# Fitting a minibinder to a helical face of sigma 70

A binding site built from leucines, valines and methionines, with charged side chains scattered among them, poses a chemical problem: a partner has to cover the greasy surface without stranding polar groups. The target here was such a site on RNA polymerase sigma 70 from Gammaproteobacteria, and the partner was a 64-residue minibinder.

Target sequence: MKDELTELVPSLRKFAYSLTGNMHDADDLLQNTLERLLSKPLPEQVTLMAWAFRVCRNCWIDEYRAKKVRANACDVLSHEAQSVHQLNMDEAVTQAITLKQVSSAMDELPYEQRETLSLVAVQGMSYADASEVLQVPAGTIMSRLARARVKISNLLNGPKEVLS

Starting binder: WPDEDASPEDRENHLFLRAIFYARHLFANGSDAIRAAAQALLQEFLANPDGQEEILARIERLEQ

Co-folded model of the target and the binder:
Amino acid sequence: MKDELTELVPSLRKFAYSLTGNMHDADDLLQNTLERLLSKPLPEQVTLMAWAFRVCRNCWIDEYRAKKVRANACDVLSHEAQSVHQLNMDEAVTQAITLKQVSSAMDELPYEQRETLSLVAVQGMSYADASEVLQVPAGTIMSRLARARVKISNLLNGPKEVLS
Amino acid sequence: WPDEDASPEDRENHLFLRAIFYARHLFANGSDAIRAAAQALLQEFLANPDGQEEILARIERLEQ
């Protein structure tokens, strides 16, 4: 089991990075995930792959909710300093796509869309495997990916509708 | 990658989301030269729906 888990670490690290968006949070998430996986025996009804990714996703949801609470408290101060989003649309029209735009677009995804993107588009899981990890129907996987694409596209290309 | 039976829409969604992920990675972690290359490739990717698989491969190679 420990050797099989070691073979998954590169994939789990990539998954953690795709969820968190930065290397420091990804390393913390991966460490928490491995600690949980090593503290309990593998359930008999679940493959190691599905269980490992599910544990990682659950750790991330816990951290995501904790960070969202802290971000809301910080948002009071940040919101006061940066309340005009209309200028960001003008910048998107006149400037090349930037790290800020791409990161913001990915960060604005609902967590369900973020985790689904990470499993399917980044990890390359089939819809069936992702459906097993997240315990949702395959149709939900497909609709989440479609909505993630639309949301990111609109956030990167929002001014295109204005061009008319 | 999508199954053989995946619709053209499913394929397009996969290519798009994968390109966005790798571009963000390169923007955040790349040198100035890599960031500029990734930016140009992402713009080319978005502008050329028919060439997206090839352009995505070029984006992914920058990671190396």

Nothing was tested at the bench; all structures and effects on binding were computed.

The binder's first helix lay across the site, while its second reached the target loop around Ile97. Each candidate was made from, and compared with, the best design so far, called the incumbent. Below, residues belong to the binder unless identified as the target's.

## Phe16Arg/Ile20Leu/Phe27Tyr

This candidate was predicted to bind far worse. Phe16 had rested on target Arg149, Ile152 and Ser153, Ile20 on target Met106 and Ile152, and Phe27 on target Leu99. The new complex could not be modelled reliably. An arginine beside target Arg149 might have been repelled, but no single replacement could be blamed.

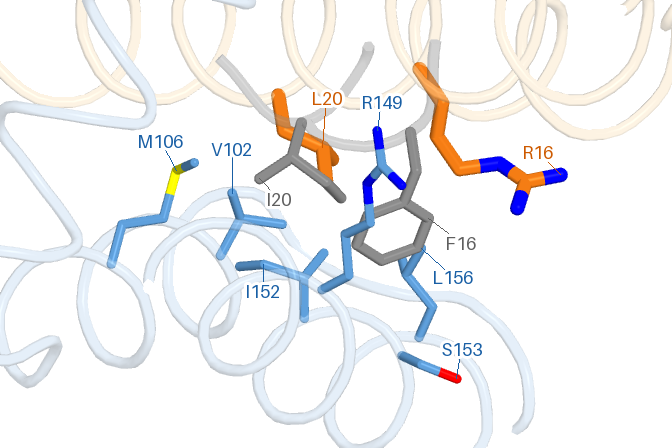
Ile20Leu and Phe16Arg near target Met106, Arg149 and Ile152, with old side chains gray, new ones orange and target residues blue. Each close-up shows one of several predicted models, with close polar atoms joined by dashes; the discussion ignores those that don't recur across predictions.

## His14Val/Phe21Leu/Asn29Glu

Predicted affinity was much lower with these replacements. Position 14 shifted from target Ala121 to Val120. Leu21 abandoned the ring's contacts with target Tyr17 and Ser18, reaching Met106 and Leu117 instead. Glu29 traded a hydrogen bond to target Tyr17 for a salt bridge to target Arg13, and Glu12 lost its bridge to target Arg149. The new contacts apparently did not make up for the old.

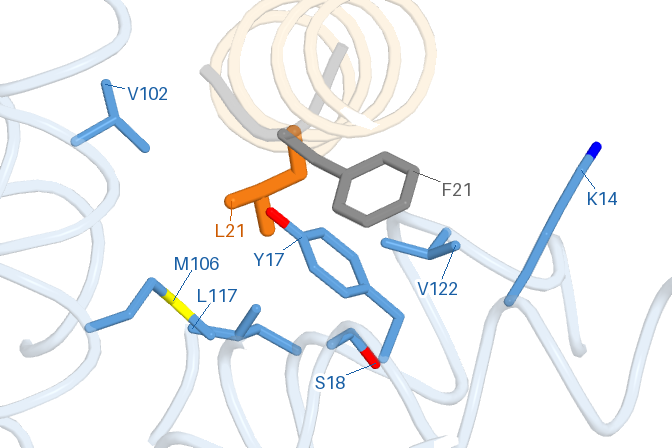
Phe21Leu among target Tyr17, Ser18, Met106, Leu117 and Val122.

## Trp1Gln/His14Tyr/Phe27Tyr

This combination was expected to enhance affinity, and it became the incumbent. Trp1 had only grazed target Gly124, whereas Gln1 formed backbone-to-backbone hydrogen bonds with target Gly124 and Met125. Tyr14 covered target Val120 as well as Ala121, and Tyr27 extended from target Leu99 to Lys100 and Ser103. Tyrosine plausibly suited that mixed patch by offering both a ring and a polar tip, though the credit could not be divided.

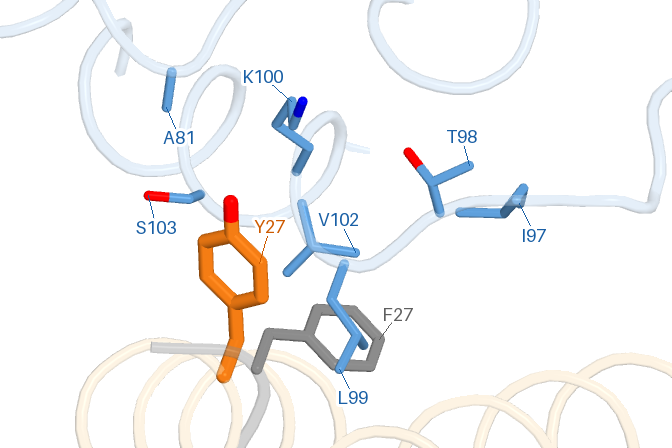
Phe27Tyr beside target Leu99, Lys100 and Ser103.

## Gln1Glu/Asp10Lys

These charge changes were predicted to weaken binding sharply. Glu1 still touched target Gly124 but lacked the backbone hydrogen bonds. Lys10, in the first helix, kept the aspartate's contact with target Met142 and lost target Tyr127. Either change may have loosened this end of the interface.

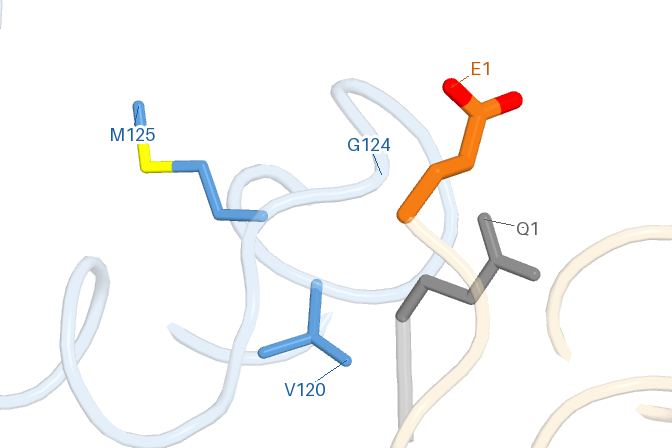
Gln1Glu near target Val120, Gly124 and Met125.

## Arg18Lys/Tyr27Lys

The double lysine candidate had far lower predicted affinity. Arg18 had hydrogen-bonded to the backbone of target Ala121 and Val122; Lys18 merely brushed Ala121. Arginine's flat guanidinium can donate to several carbonyls, a geometry lysine struggles to copy. Lys27 kept the tyrosine's neighbors, but replaced a ring with a positive charge beside target Lys100, another possible cost.

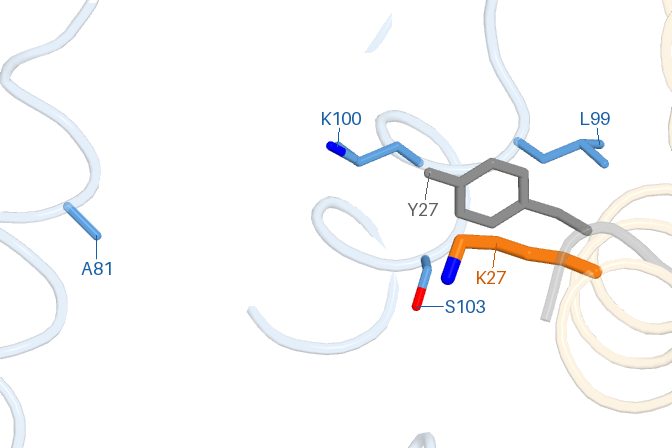
Tyr27Lys alongside target Leu99, Lys100 and Ser103.

## Gln1Val/Tyr27Pro

This pair was expected to reduce affinity greatly. Val1 retained the backbone hydrogen bonds and added one to target Val120, so those bonds did not require glutamine. Pro27 touched only target Leu99, and nearby Asn29 lost its bond to target Tyr17. Proline, which lacks the amide hydrogen a helix uses, was the likelier culprit.

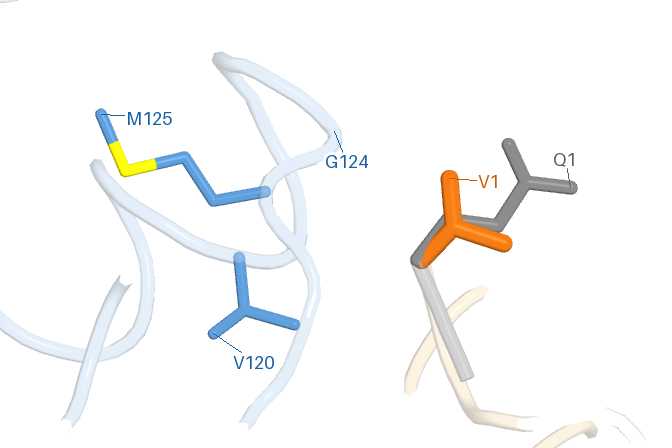
Gln1Val against target Val120, Gly124 and Met125.

## Phe21Leu/Ala23Arg/Leu46Met

The resulting candidate was predicted to bind much worse. Leu21 again left target Tyr17 and Ser18. Arg23 reached target Leu99, which alanine had scarcely touched, but brought a charge to a greasy surface. Met46, in the second helix, lost leucine's faint contact with target Ile97. Ile20 also parted from target Met106 and Ile152, suggesting disturbed central packing.

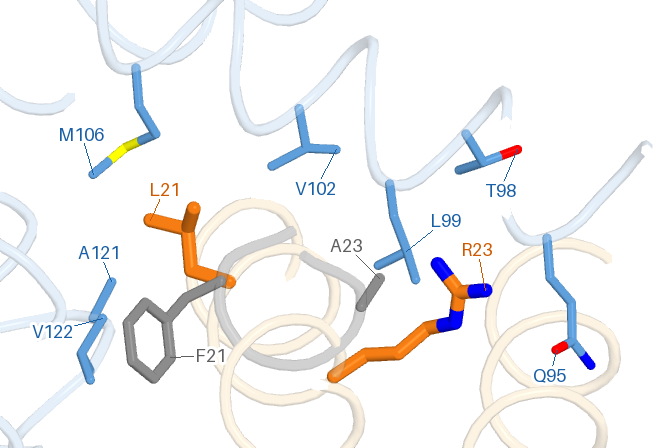
Phe21Leu and Ala23Arg near target Leu99, Val102, Met106 and Val122.

## Arg35Lys

Predicted affinity was essentially unchanged, and the incumbent stayed. Both side chains only skimmed target Leu99 from the second helix, so this charge-preserving swap probably had little to disturb.

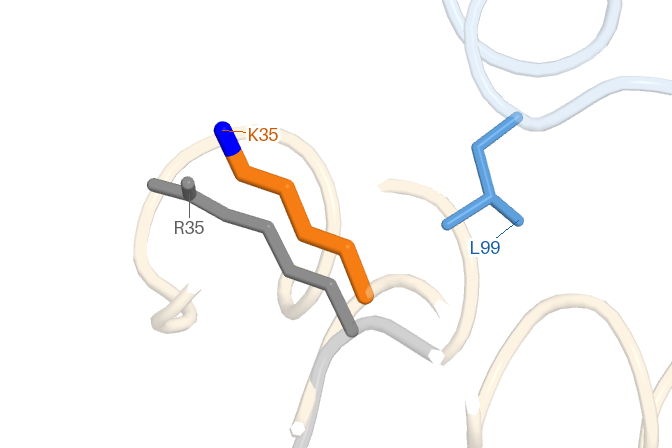
Arg35Lys next to target Leu99.

## Pro2Lys/Glu12Gln

These replacements left predicted binding about level and were not kept. Lys2 gave up proline's contact with target Tyr127. Glu12 was barely in touch with target Arg149 in this incumbent, as was Gln12, which may explain why removing the charge was tolerated.

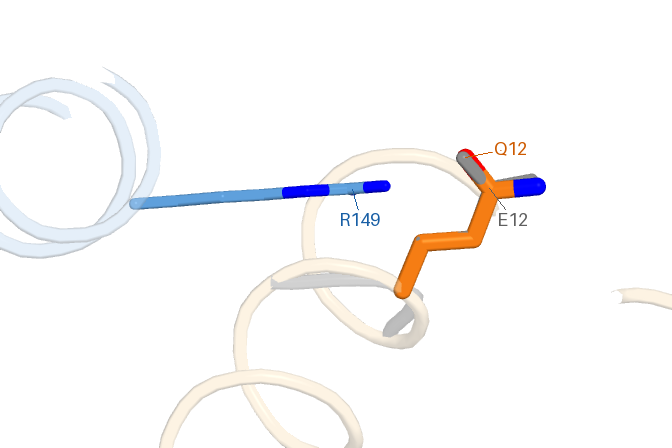
Glu12Gln near target Arg149.

## Tyr14Asp

Aspartate here was predicted to weaken binding. It gained a hydrogen bond to target Tyr127 but surrendered the packing against target Val120 and Ala121. As a lone replacement, it suggested that covering this nonpolar patch was worth more than the new polar contact.

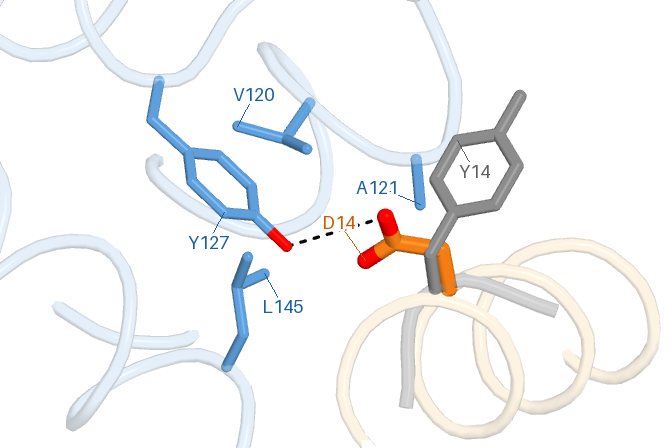
Tyr14Asp among target Val120, Ala121 and Tyr127.

## Ile20Met

This candidate was predicted to bind better and became the incumbent. Methionine met the same target residues as isoleucine: Val102, Met106 and Ile152. Its flexible, unbranched chain may have fitted them more comfortably. The second helix also gained contacts, with Arg35 and Ala38 settling on target Leu99 and Leu42 on target Ile97.

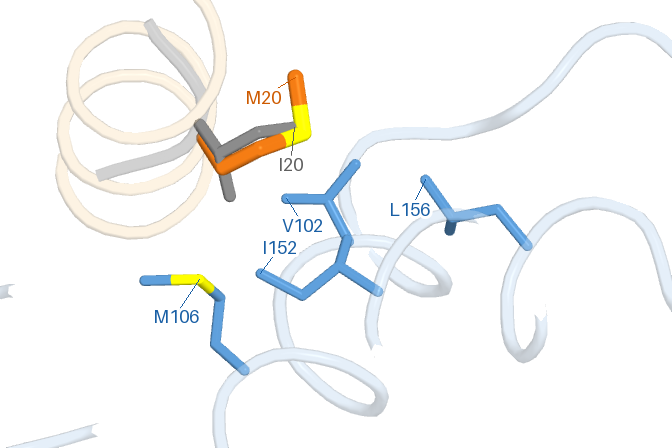
Ile20Met surrounded by target Val102, Met106, Ile152 and Leu156.

## Asn13Arg/Phe21Leu/His25Tyr

Predicted affinity was lower for this trio. Arg13 spread over target Leu145, Ala146 and Arg149 but lost asparagine's hydrogen bond to Arg149. Leu21 once more withdrew from target Tyr17 and Ser18, while Tyr25 failed to reproduce histidine's packing and hydrogen bond with target Tyr17. Asn29 let go too, so losing hold of that target tyrosine was a plausible cause.

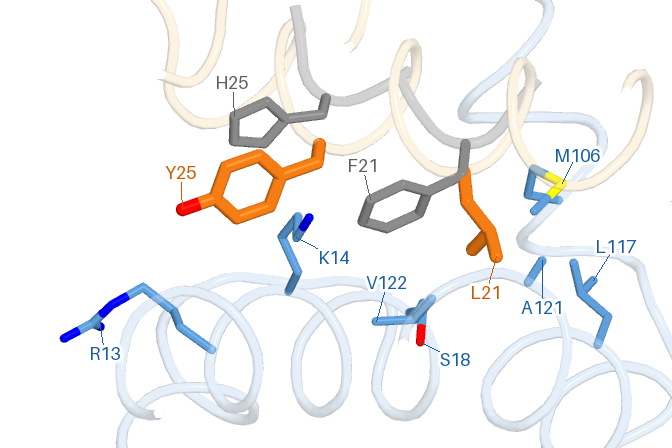
Phe21Leu and His25Tyr near target Lys14, Ser18, Met106 and Val122.

## Tyr14Phe/Arg18Ser

Together, these were expected to reduce affinity. Phe14 preserved the packing on target Val120 and Ala121, but short Ser18 made neither of arginine's bonds to the backbone of target Ala121 and Val122. That echoed Lys18 and pointed toward position 18, although neither replacement there was tried alone.

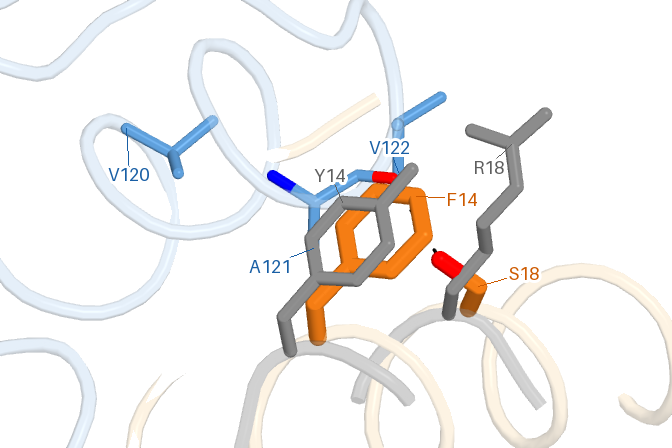
Tyr14Phe and Arg18Ser facing target Val120, Ala121 and Val122.

## Asn29Phe

With this replacement, the binder was predicted to bind worse. Phenylalanine lay against target Tyr17 and Met23 but could not supply asparagine's hydrogen bond to Tyr17. Farther away, Asp10 lost target Tyr127 and Glu12 its salt bridge to target Arg149, hinting that the helix had shifted.

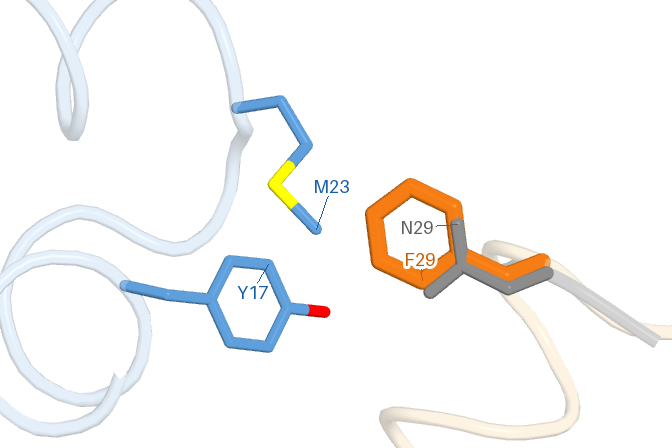
Asn29Phe beside target Tyr17 and Met23.

## Pro2Leu

Predicted binding hardly moved, so proline remained. Leucine rested on target Tyr127 just as proline had. Taken with the earlier lysine, this suggested a permissive loop position.

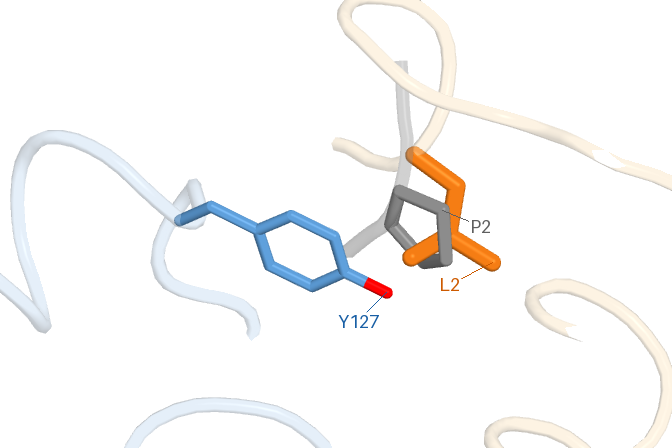
Pro2Leu against target Tyr127.

## Ala23Ile/Arg24Lys

This pair was predicted to strengthen binding and became the incumbent. Ile23 packed against target Leu99 and Val102, which alanine had hardly reached, adding bulk without a charge. Lys24 kept arginine's packing on target Ser103 and Met106 and its salt bridge to target Asp107, while shedding a close approach to positive target Arg114. Either could have helped, even though Met20 lost contact with target Ile152.

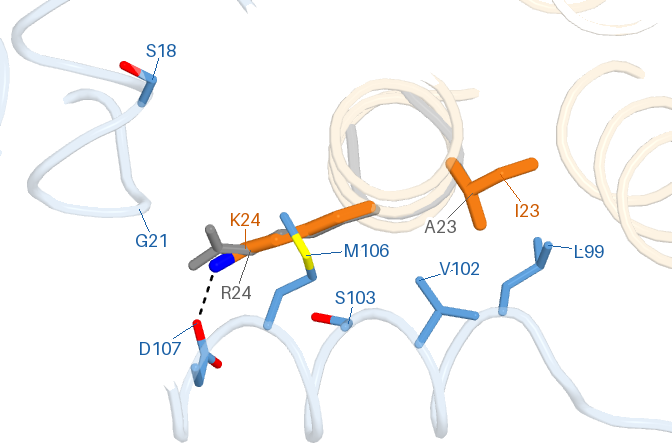
Arg24Lys and Ala23Ile near target Leu99, Val102, Ser103, Met106 and Asp107.

## Tyr27Ile

Isoleucine here was expected to reduce affinity. It retained target Leu99 but lost Lys100 and Ser103, and Ile23, Arg35 and Ala38 all came away from target Leu99. The tyrosine therefore seemed to support the surrounding packing as well as making its own contacts.

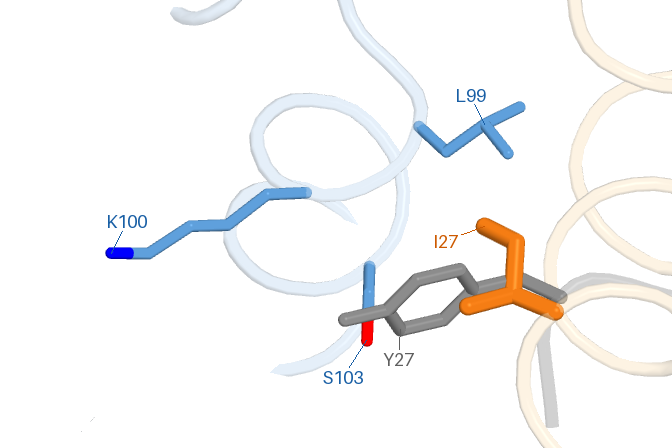
Tyr27Ile beside target Leu99, Lys100 and Ser103.

## The resulting design

The best design carried Trp1Gln/His14Tyr/Ile20Met/Ala23Ile/Arg24Lys/Phe27Tyr. It was predicted to bind far better than the start, with a confidently modelled interface.

Final binder: QPDEDASPEDRENYLFLRAMFYIKHLYANGSDAIRAAAQALLQEFLANPDGQEEILARIERLEQ

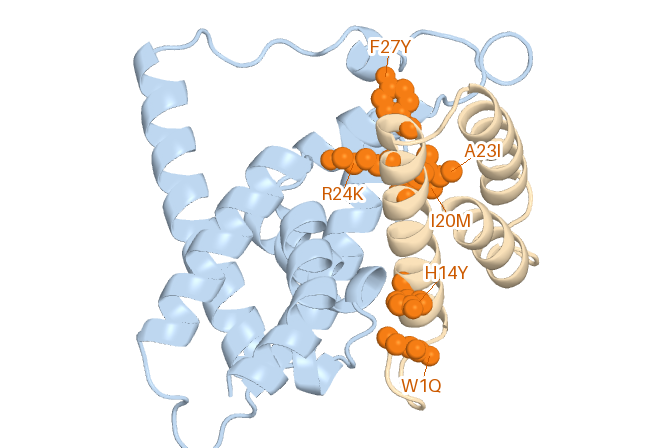
The whole final complex, with the target pale blue, the binder pale orange and side chains that differ from the start shown as orange spheres.

## What this target wants

The predictions favored a nonpolar stripe along the first helix: a ring at 14 over target Val120 and Ala121, methionine at 20 against target Val102 and Met106, and tyrosine at 27 across target Leu99, Lys100 and Ser103. Isoleucine at 23 was favored together with lysine at 24, which paired with target Asp107. Phe16 and Phe21 appeared worth keeping, although neither was changed alone. Leu17 and the second helix's Leu42 added hydrophobic contacts but were never varied.

Around that stripe, the models favored specific hydrogen bonds: Arg18 and residue 1 to the target backbone, Asn13 to target Arg149, and His25 and Asn29 to target Tyr17. Positions 2, 12 and 35 tolerated the changes tried.

The predictions argued most directly against aspartate at 14, isoleucine at 27 and phenylalanine at 29. With less certainty, they also disfavored leucine at 21, proline at 27, losing Arg18, and new positive charges on the hydrophobic face.